# Editing a nanobody against a Streptomyces DinB superfamily protein

Target, a DinB superfamily protein from Streptomyces: MDTTTLALAYEKLLAAAESVTDDSPLPDADRAQVDWVLAHVALSDRALAGAARQVLAGEPARIDNAPAMSKTAIASLLASTTHEERTEMVRRNAMELLGLLERTPDAGVGAAVQARLVDRGGNEVFDDVLMWGDVIRMRAEEHIPGHAANLASRVRNTGRT

Starting nanobody, numbered sequentially: QVQLVESGGGVVQPGRSLRLSCAASGFTVGDYVMGWYRQAPGKQRELVAYISASGGTPRYADSVKGRFTISRDNSKNTMYLQMNSLKPEDTAVYYCARLSMYGDSGIYWGQGTQVTVSS

The predicted pose of the binder on its target:
């Protein structure tokens, strides 16, 4: 499967994340959002990589966004990691996902994936089948670019003119 | 801002047809997974149909397969649900939806349009 758009989106996200450290003078609200985005992306890429392995193997594939939306899971990750460690986790998990997608035949776009989606309140809003190509397209074109733009806006003025 | 506005609901007799429209603004309908949900009185909201952004085949709930057709017109930024051979069991509020995977609210909803199938 073509990964060009998704890879570019991750490059922008990681560039923004790498422009700051735990010592950078960010307002508390901006730091909280940077921390949340990196933890959330790391957890959601792990879930997508699991589904990507299932698709590549020709097995029944499943995704569930609830772990990546969990306040408890995110708080636990933040408490046990530094900004640099979370940035590296995002890089590693993104590279694994991209590698799996690159190995997946283009026919894998049509693979059925059982998807359970919850909103930020934890309410289930979808529990049905999605096409794998649609899941990956939404990640490449909406989710990761949105997070990259959010991080870039929050770190833009730290140590810059 | 994402907005979805449904229209075309009404009261019809069994066996008749209706066409629902979902006018979208703030995004291009062809770029996203779009769907129709319905909620009957006293029941949970259920997915009726959705159409892929990546050019995949539309999908339907078993209860409407062969009777309902989802489509979109990207030039009008509008999604449609053609409902043929309507049954009393199809009575519900019908919602247009845009799916959003990870990092956002999950789904953007329209306000809903009432469909009532009765003799």
């Amino acid at each position: 499967m073509d990964t060009t758009t998704l890879a570019l989106a991750y490059e922008k996200l990681l560039a923004a994340a790498e422009s700051v450290t735990d010592d950078s003078p960010l307002p508390d609200a901006d730091r909280a959002q940077v921390d949340w985005v990196l933890a959330h992306v790391a957890l959601s890429d792990r879930a997508l990589a699991g589904a990507a392995r299932q698709v590549l193997a020709g097995e029944p594939a499943r995704i569930d966004n609830a772990p990546a939306m969990s306040k408890t899971a995110i708080a636990s990750l933040l408490a046990s990691t530094t900004h640099e460690e979370r940035t590296e986790m995002v890089r590693r998990n993104a590279m694994e996902l991209l590698g799996l997608l690159e190995r997946t035949p283009d026919a894998g776009v049509g693979a059925a994936v059982q998807a359970r989606l919850v909103d930020r309140g934890g309410n289930e809003v979808f529990d049905d089948v999605l096409m794998w190509g649609d899941v990956i397209r939404m990640r490449a074109e909406e989710h990761i670019p949105g997070h990259a733009a959010n991080l870039a806006s929050r770190v833009r003025n730290t140590g810059r003119t | 801002q994402v907005q979805l506005v449904e229209s075309g609901g009404g009261v019809v007799q069994p066996g008749r047809s209706l066409r629902l429209s979902c006018a979208a603004s703030g995004f291009t309908v062809g770029d996203y997974v779009m769907g129709w949900y319905r909620q009957a009185p006293g029941k949970q909201r259920e997915l009726v149909a959705y159409i892929s952004a990546s050019g995949g085949t539309p999908r339907y709930a078993d209860s409407v397969k062969g009777r309902f057709t989802i489509s979109r017109d990207n030039s009008k930024n509008t999604m449609y649900l053609q409902m043929n051979s309507l049954k009393p069991e199809d009575t519900a509020v019908y919602y247009c939806a845009r799916l959003s995977m990870y990092g956002d609210s999950g789904i953007y909803w329209g306000q809903g349009t009432q469909v009532t199938v009765s003799s």

All structures and binding outcomes here were computed, and none was measured.

## Round 1

The nanobody's serine 100 went to threonine and aspartate 104 to tyrosine. Ser100 had grazed the target's Glu142 and His143, and Asp104 its Met69 and Arg120. Predicted affinity was about level, so the starting design remained the running best. Thr100 packed against target Glu142, and Tyr104 hydrogen-bonded to Arg120 and Asn150, without evident benefit.

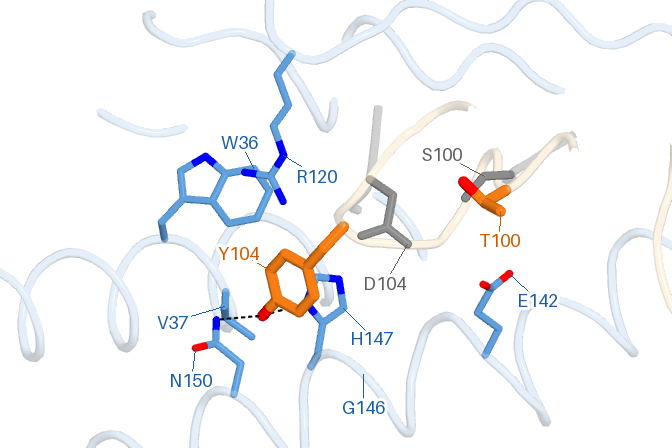
Serine 100 to threonine and aspartate 104 to tyrosine, with old side chains gray, new ones orange, and target residues, including Arg120, Glu142 and Asn150, blue. Throughout, dashed lines are the polar contacts of just the one model drawn; a bond that most other predictions lack is treated as absent in the text.

## Round 2

The edits were tyrosine 50 to glycine and tyrosine 102 to arginine. Tyr50 had hydrogen-bonded to the target's Val129 backbone, while Tyr102 rested on its His143. Predicted binding was weaker. The variant could not be placed reliably, but lost aromatic packing was a plausible cause.

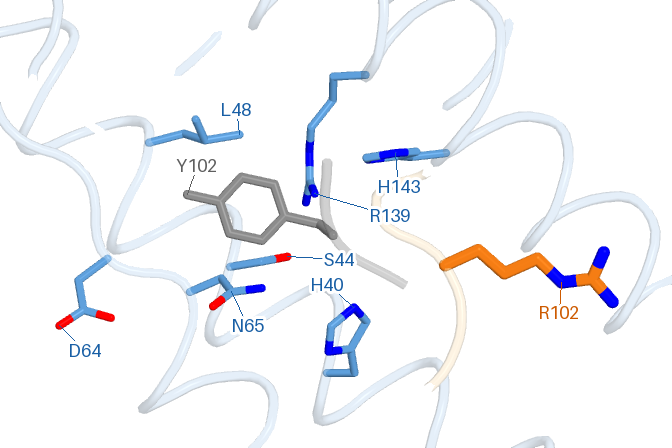
Tyrosine 102 to arginine, overlaid on the earlier pose near target Arg139 and His143.

## Round 3

Tyrosine 32, against target Glu142, became arginine, and tyrosine 102, against target His143, became histidine. Predicted affinity rose sharply, making this the running best. Arg32 formed salt bridges with the target's Glu141 and Glu142, and His102 met Gly146. Charge pairing probably outweighed repulsion from nearby target Arg137, though neither edit was tested alone.

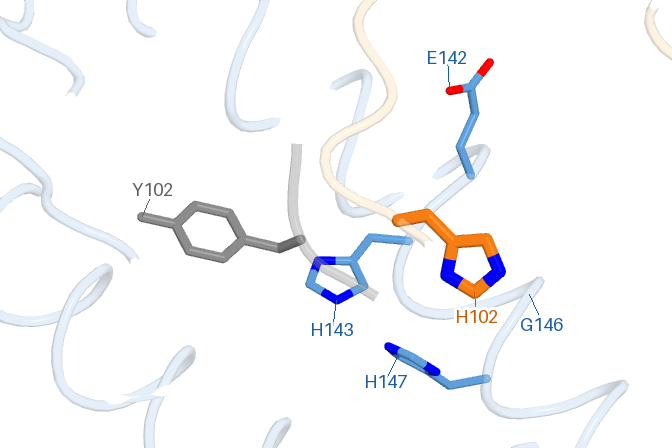
Tyrosine 102 to histidine near target His143 and Gly146, with the old binder overlaid on the new pose.

## Round 4

Tyrosine 50 went to glycine and histidine 102 to glutamine. Tyr50 had engaged the target's Phe126, Asp128 and Val129, and His102 its Gly146. Predicted affinity fell far below the running best. No dependable pose emerged, but glycine presumably could not replace Tyr50's packing and hydrogen bonds.

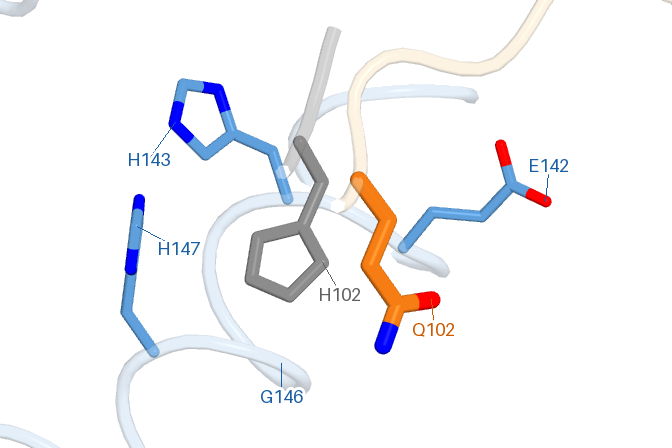
Histidine 102 to glutamine near target His143, Gly146 and His147.

## Round 5

Aspartate 31, salt-bridged to target Arg137, became threonine, and alanine 53, skimming target Asp134, became glycine. Predicted binding hardly changed, and neither edit was kept. Thr31 lost the bridge, while Gly53's backbone hydrogen-bonded to Asp134. Either these effects cancelled or both were minor.

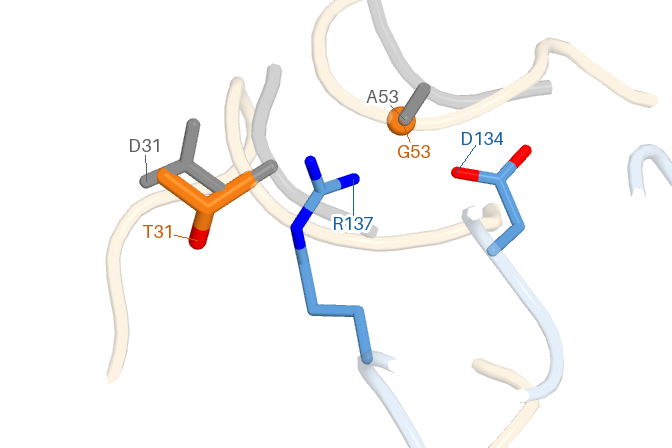
Aspartate 31 to threonine and alanine 53 to glycine beside target Asp134 and Arg137.

## Round 6

This round changed arginine 32 to lysine and aspartate 104 to tyrosine. Arg32 had paired with the target's Glu141 and Glu142, and Asp104 with its Arg120. Predicted affinity decreased. Lys32 kept its bridges, but Tyr104 merely packed against Arg120, so losing the salt bridge and backbone hydrogen bond there may have mattered.

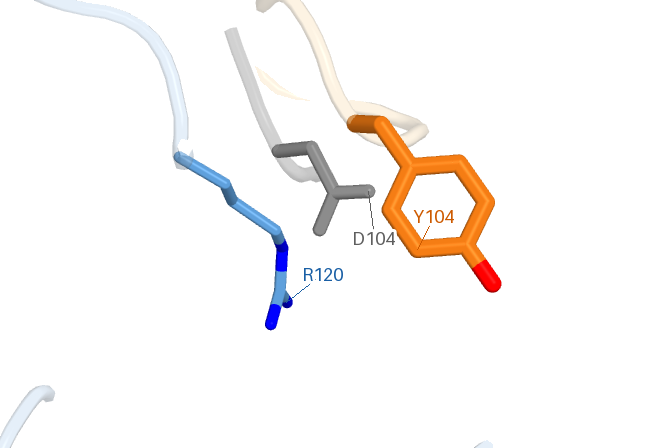
Aspartate 104 to tyrosine beside target Arg120.

## Round 7

Aspartate 31, paired with target Arg137, became tryptophan, and tyrosine 50, hydrogen-bonded to target Asp128 and Val129, became isoleucine. The variant was expected to be a much weaker binder. Trp31 only brushed Arg137, and Ile50 retained just the packing against target Phe126. Since round 5 had tolerated losing Asp31, suspicion fell on Tyr50's missing hydrogen bonds or tryptophan's bulk.

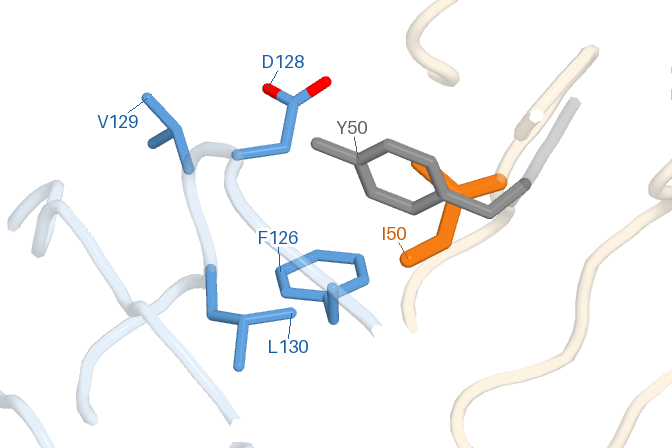
Tyrosine 50 to isoleucine near target Phe126, Asp128 and Val129.

## Round 8

Aspartate 31 to threonine was combined with serine 105 to glycine. Asp31 had bridged to the target's Arg137, and Ser105 had grazed its Asp119 and Val125. Predicted affinity held about steady, and the running best stood. Both new residues made only glancing contact, suggesting that the Asp31 bridge was dispensable.

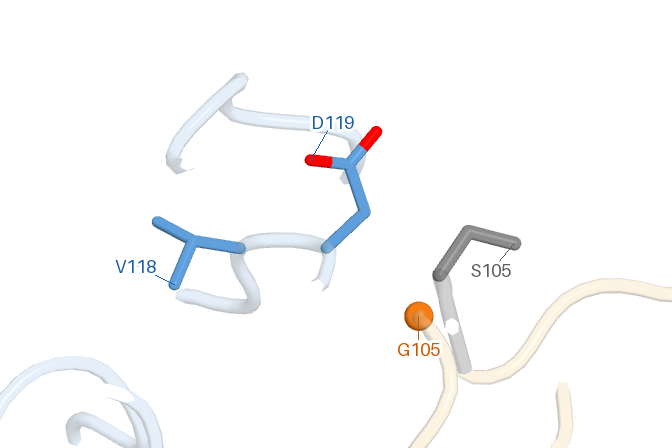
Serine 105 to glycine near target Val118 and Asp119.

## Round 9

Alanine 53, near target Asp134, went to valine, and methionine 101, against target Leu117 and Met138, to leucine. Predicted affinity was lower. Leu101 preserved methionine's contacts, while Val53 packed against target Arg137 and the nanobody's Asp31 ceased to. These contacts did not clearly explain the decline.

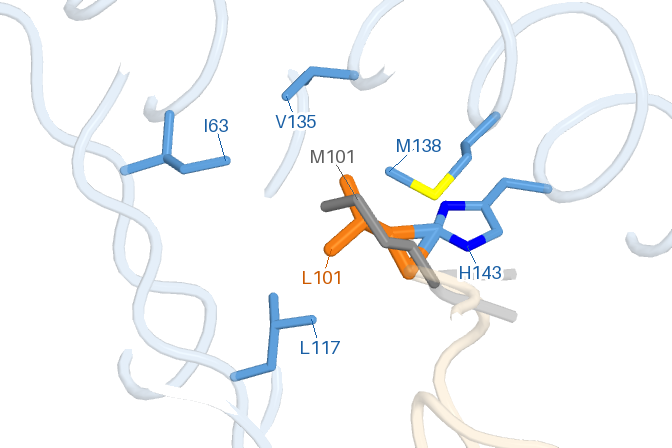
Methionine 101 to leucine among target Leu117, Met138 and His143.

## Round 10

Arginine 59 became tryptophan and leucine 99 became asparagine. Arg59 had salt-bridged to the target's Asp128, and Leu99 had nestled against its Phe126 and Leu130. Predicted binding was far weaker. The pose was uncertain, but a polar amide probably suited that hydrophobic patch poorly, and tryptophan could not pair charges.

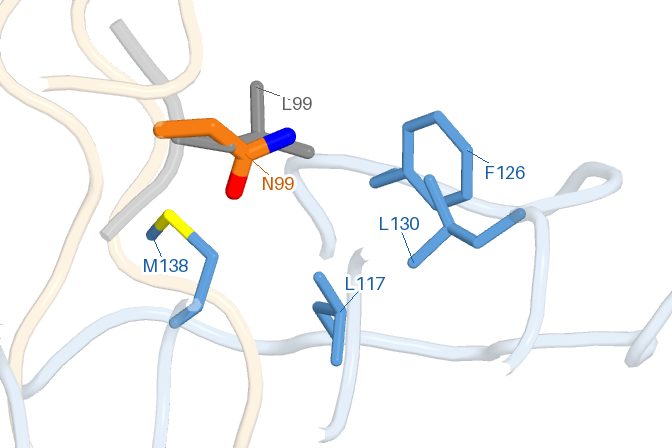
Leucine 99 to asparagine among target Leu117, Phe126, Leu130 and Met138.

## Round 11

Alanine 53 went to lysine and serine 105 to valine. Ala53 had lightly touched the target's Asp134, and Ser105 its Asp119 and Val125. Predicted affinity fell. Val105 gained packing against target Leu117 and Val125, but Lys53 brought positive charge beside Arg137. Repulsion may have disturbed that region, where the nanobody's Asp31 and Arg32 lost their respective bridges to Arg137 and Glu141.

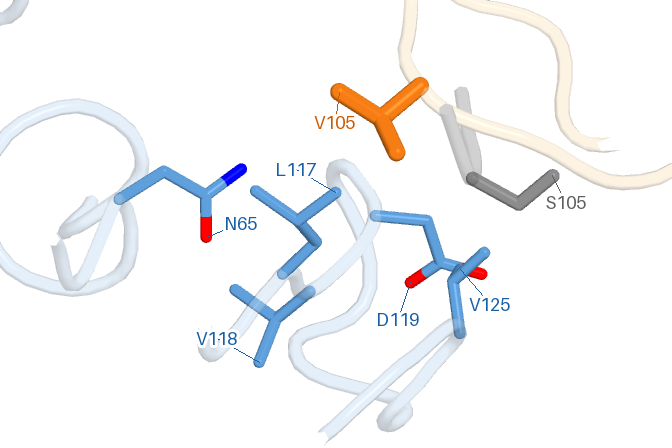
Serine 105 to valine near target Leu117 and Val125.

## Round 12

Valine 33, against target Asp134, became phenylalanine, and serine 100, skimming target Met138 and Glu142, became glycine. Predicted affinity decreased steeply. Without a trustworthy pose, crowding by the ring and loosening of the CDR3 loop remained conjectures.

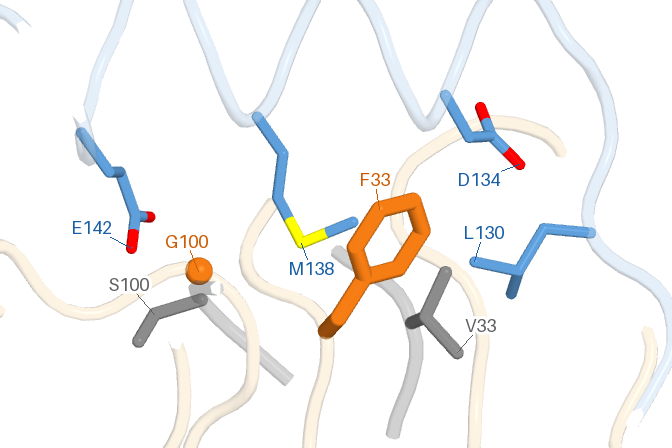
Valine 33 to phenylalanine and serine 100 to glycine near target Asp134, Met138 and Glu142.

## Round 13

In CDR2, serine 52 went to aspartate and glycine 55 to methionine. Ser52 had grazed target Asp134, and Gly55 had lacked a consistent partner. Predicted binding was stronger, and this became the running best. Both new residues packed against target Met131. That added packing probably offset Asp52's closeness to the like-charged Asp134 and the loss of nanobody Arg59's bridge to target Asp128.

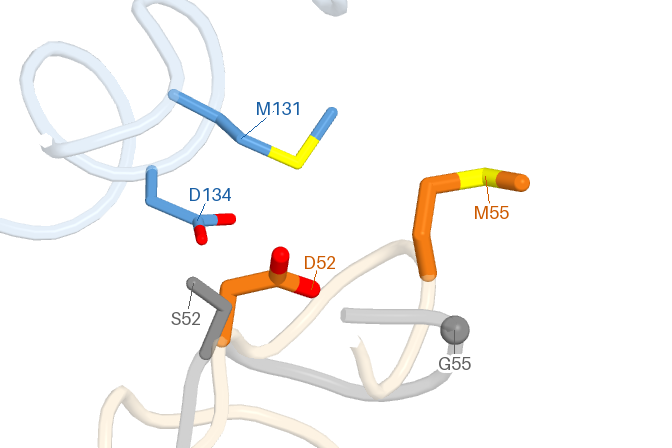
Serine 52 to aspartate and glycine 55 to methionine beside target Met131 and Asp134.

## Round 14

Histidine 102, now against target His143, Gly146 and His147, became asparagine, and serine 105, brushing target Asp119 and Val125, became glycine. Predicted affinity was essentially unchanged, and neither edit advanced. Both replacements scarcely reached the target, so the histidine's packing seemed inessential.

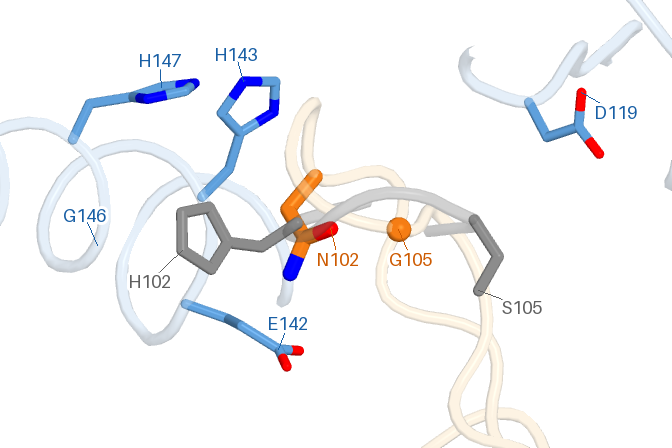
Histidine 102 to asparagine and serine 105 to glycine near target Asp119, His143 and His147.

## Round 15

The edits were arginine 32 to lysine and arginine 98 to serine. Both arginines had bridged to target Glu142, and Arg32 also to Glu141. Predicted affinity was much lower. Lys32 held only Glu142, and Ser98 made no lasting contact. Reduced charge pairing at this acidic patch was the likely cause.

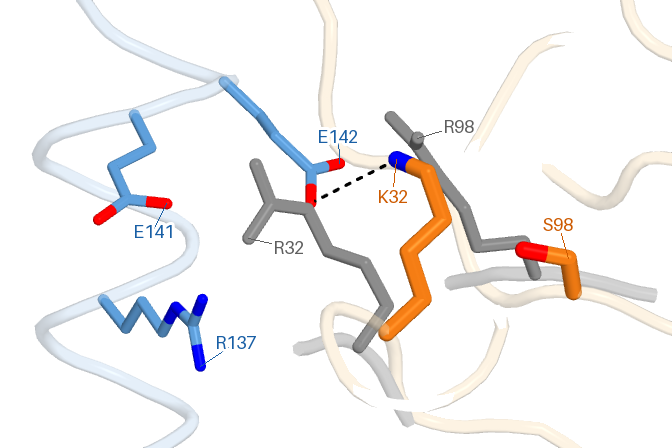
Arginine 32 to lysine and arginine 98 to serine near target Glu141 and Glu142.

## Round 16

Arginine 59, grazing target Val129, became lysine, and aspartate 104, bonded backbone to backbone with target Arg120, became tyrosine. This design was expected to be a weaker binder. Lys59 still grazed Val129, but Tyr104 lost the hydrogen bond, and the nanobody's Leu99 stopped packing against target Leu130. Round 14 had tolerated losing that bond, so the cause was unclear.

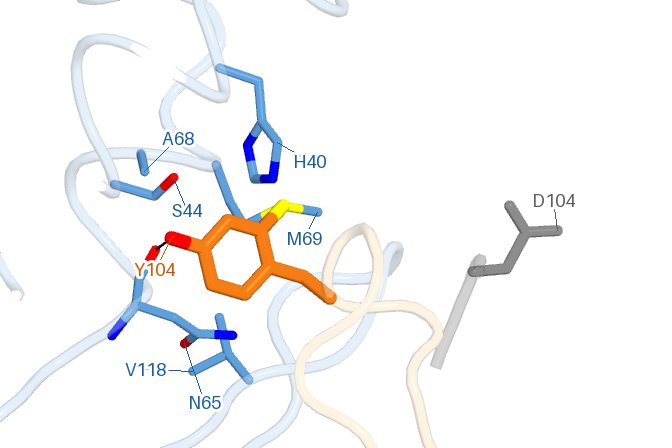
Aspartate 104 to tyrosine near target Asn65 and Met69, with the old binder overlaid on the new pose.

## Round 17

Arginine 32 went to tyrosine and histidine 102 to glycine. Arg32 had paired with the target's Glu141 and Glu142, and His102 had lain against its His143, Gly146 and His147. Predicted affinity fell heavily. Both replacements made only faint contact. Given round 14, the lost salt bridges seemed the likelier cause, although glycine's flexibility could have contributed.

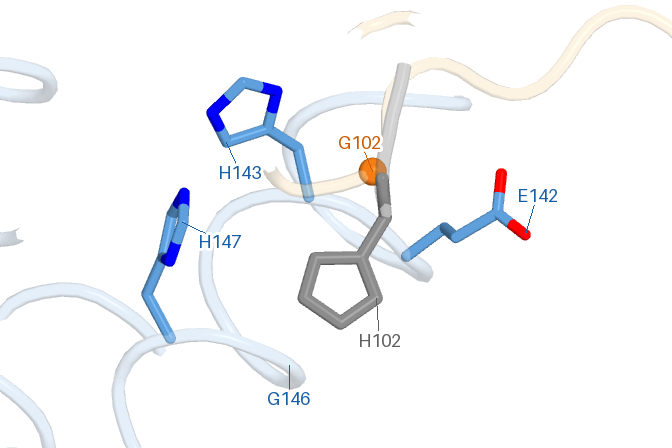
Histidine 102 to glycine near target His143, Gly146 and His147.

## Round 18

Histidine 102, against target His143, Gly146 and His147, became tyrosine, and glycine 106, without a stable contact, became isoleucine. Predicted affinity increased, and both edits were kept. Tyr102 retained the packing and hydrogen-bonded to Gly146's backbone, while Ile106 reached target Leu117, Asp119 and Val125. The new bond, the added hydrophobic contact or both could have helped.

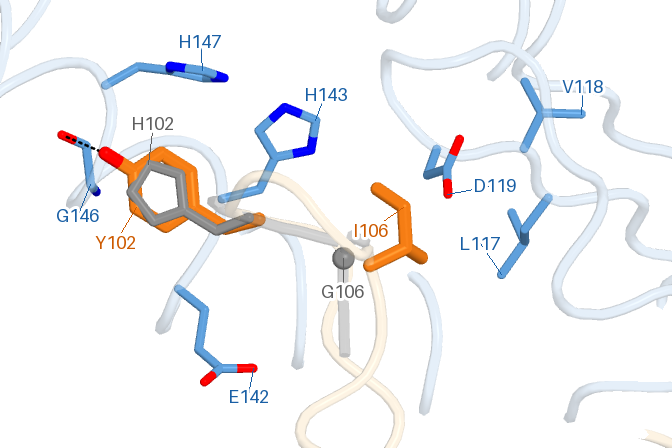
Histidine 102 to tyrosine and glycine 106 to isoleucine near target Leu117, Asp119, His143 and Gly146.

## What the predictions favored

The round 18 design was best overall, with far stronger predicted binding than the start. It carried Arg32, Asp52, Met55 and Ile106, with position 102 back at tyrosine.

Final nanobody: QVQLVESGGGVVQPGRSLRLSCAASGFTVGDRVMGWYRQAPGKQRELVAYIDASMGTPRYADSVKGRFTISRDNSKNTMYLQMNSLKPEDTAVYYCARLSMYGDSIIYWGQGTQVTVSS

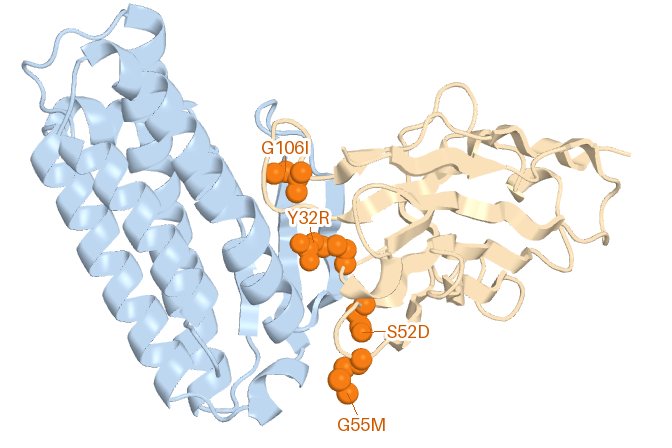
The final complex, with the target pale blue, the binder pale orange and side chains differing from the start as orange spheres.

The predictions favored arginines at nanobody positions 32 and 98, facing the target's acidic Glu141 and Glu142. They also favored hydrophobic side chains at 99, 101 and 106, covering target Leu117, Val125, Leu130 and Met138. Tyrosine suited position 50, combining packing and hydrogen bonds along the target's Phe126 to Val129, and did likewise at 102 beside target Gly146. Asp52 and Met55 together added contact with target Met131. Because edits came in pairs, individual contributions remained inferences.

Changes to avoid, judging by the pairs with lower predicted affinity, included replacing Tyr50 or the arginines at 32 and 98, making position 99 polar, and enlarging positions 33 or 53, particularly with positive charge near target Arg137. Tyrosine at 104 never accompanied a predicted gain, even when it added contacts, leaving aspartate the preferred partner for target Arg120.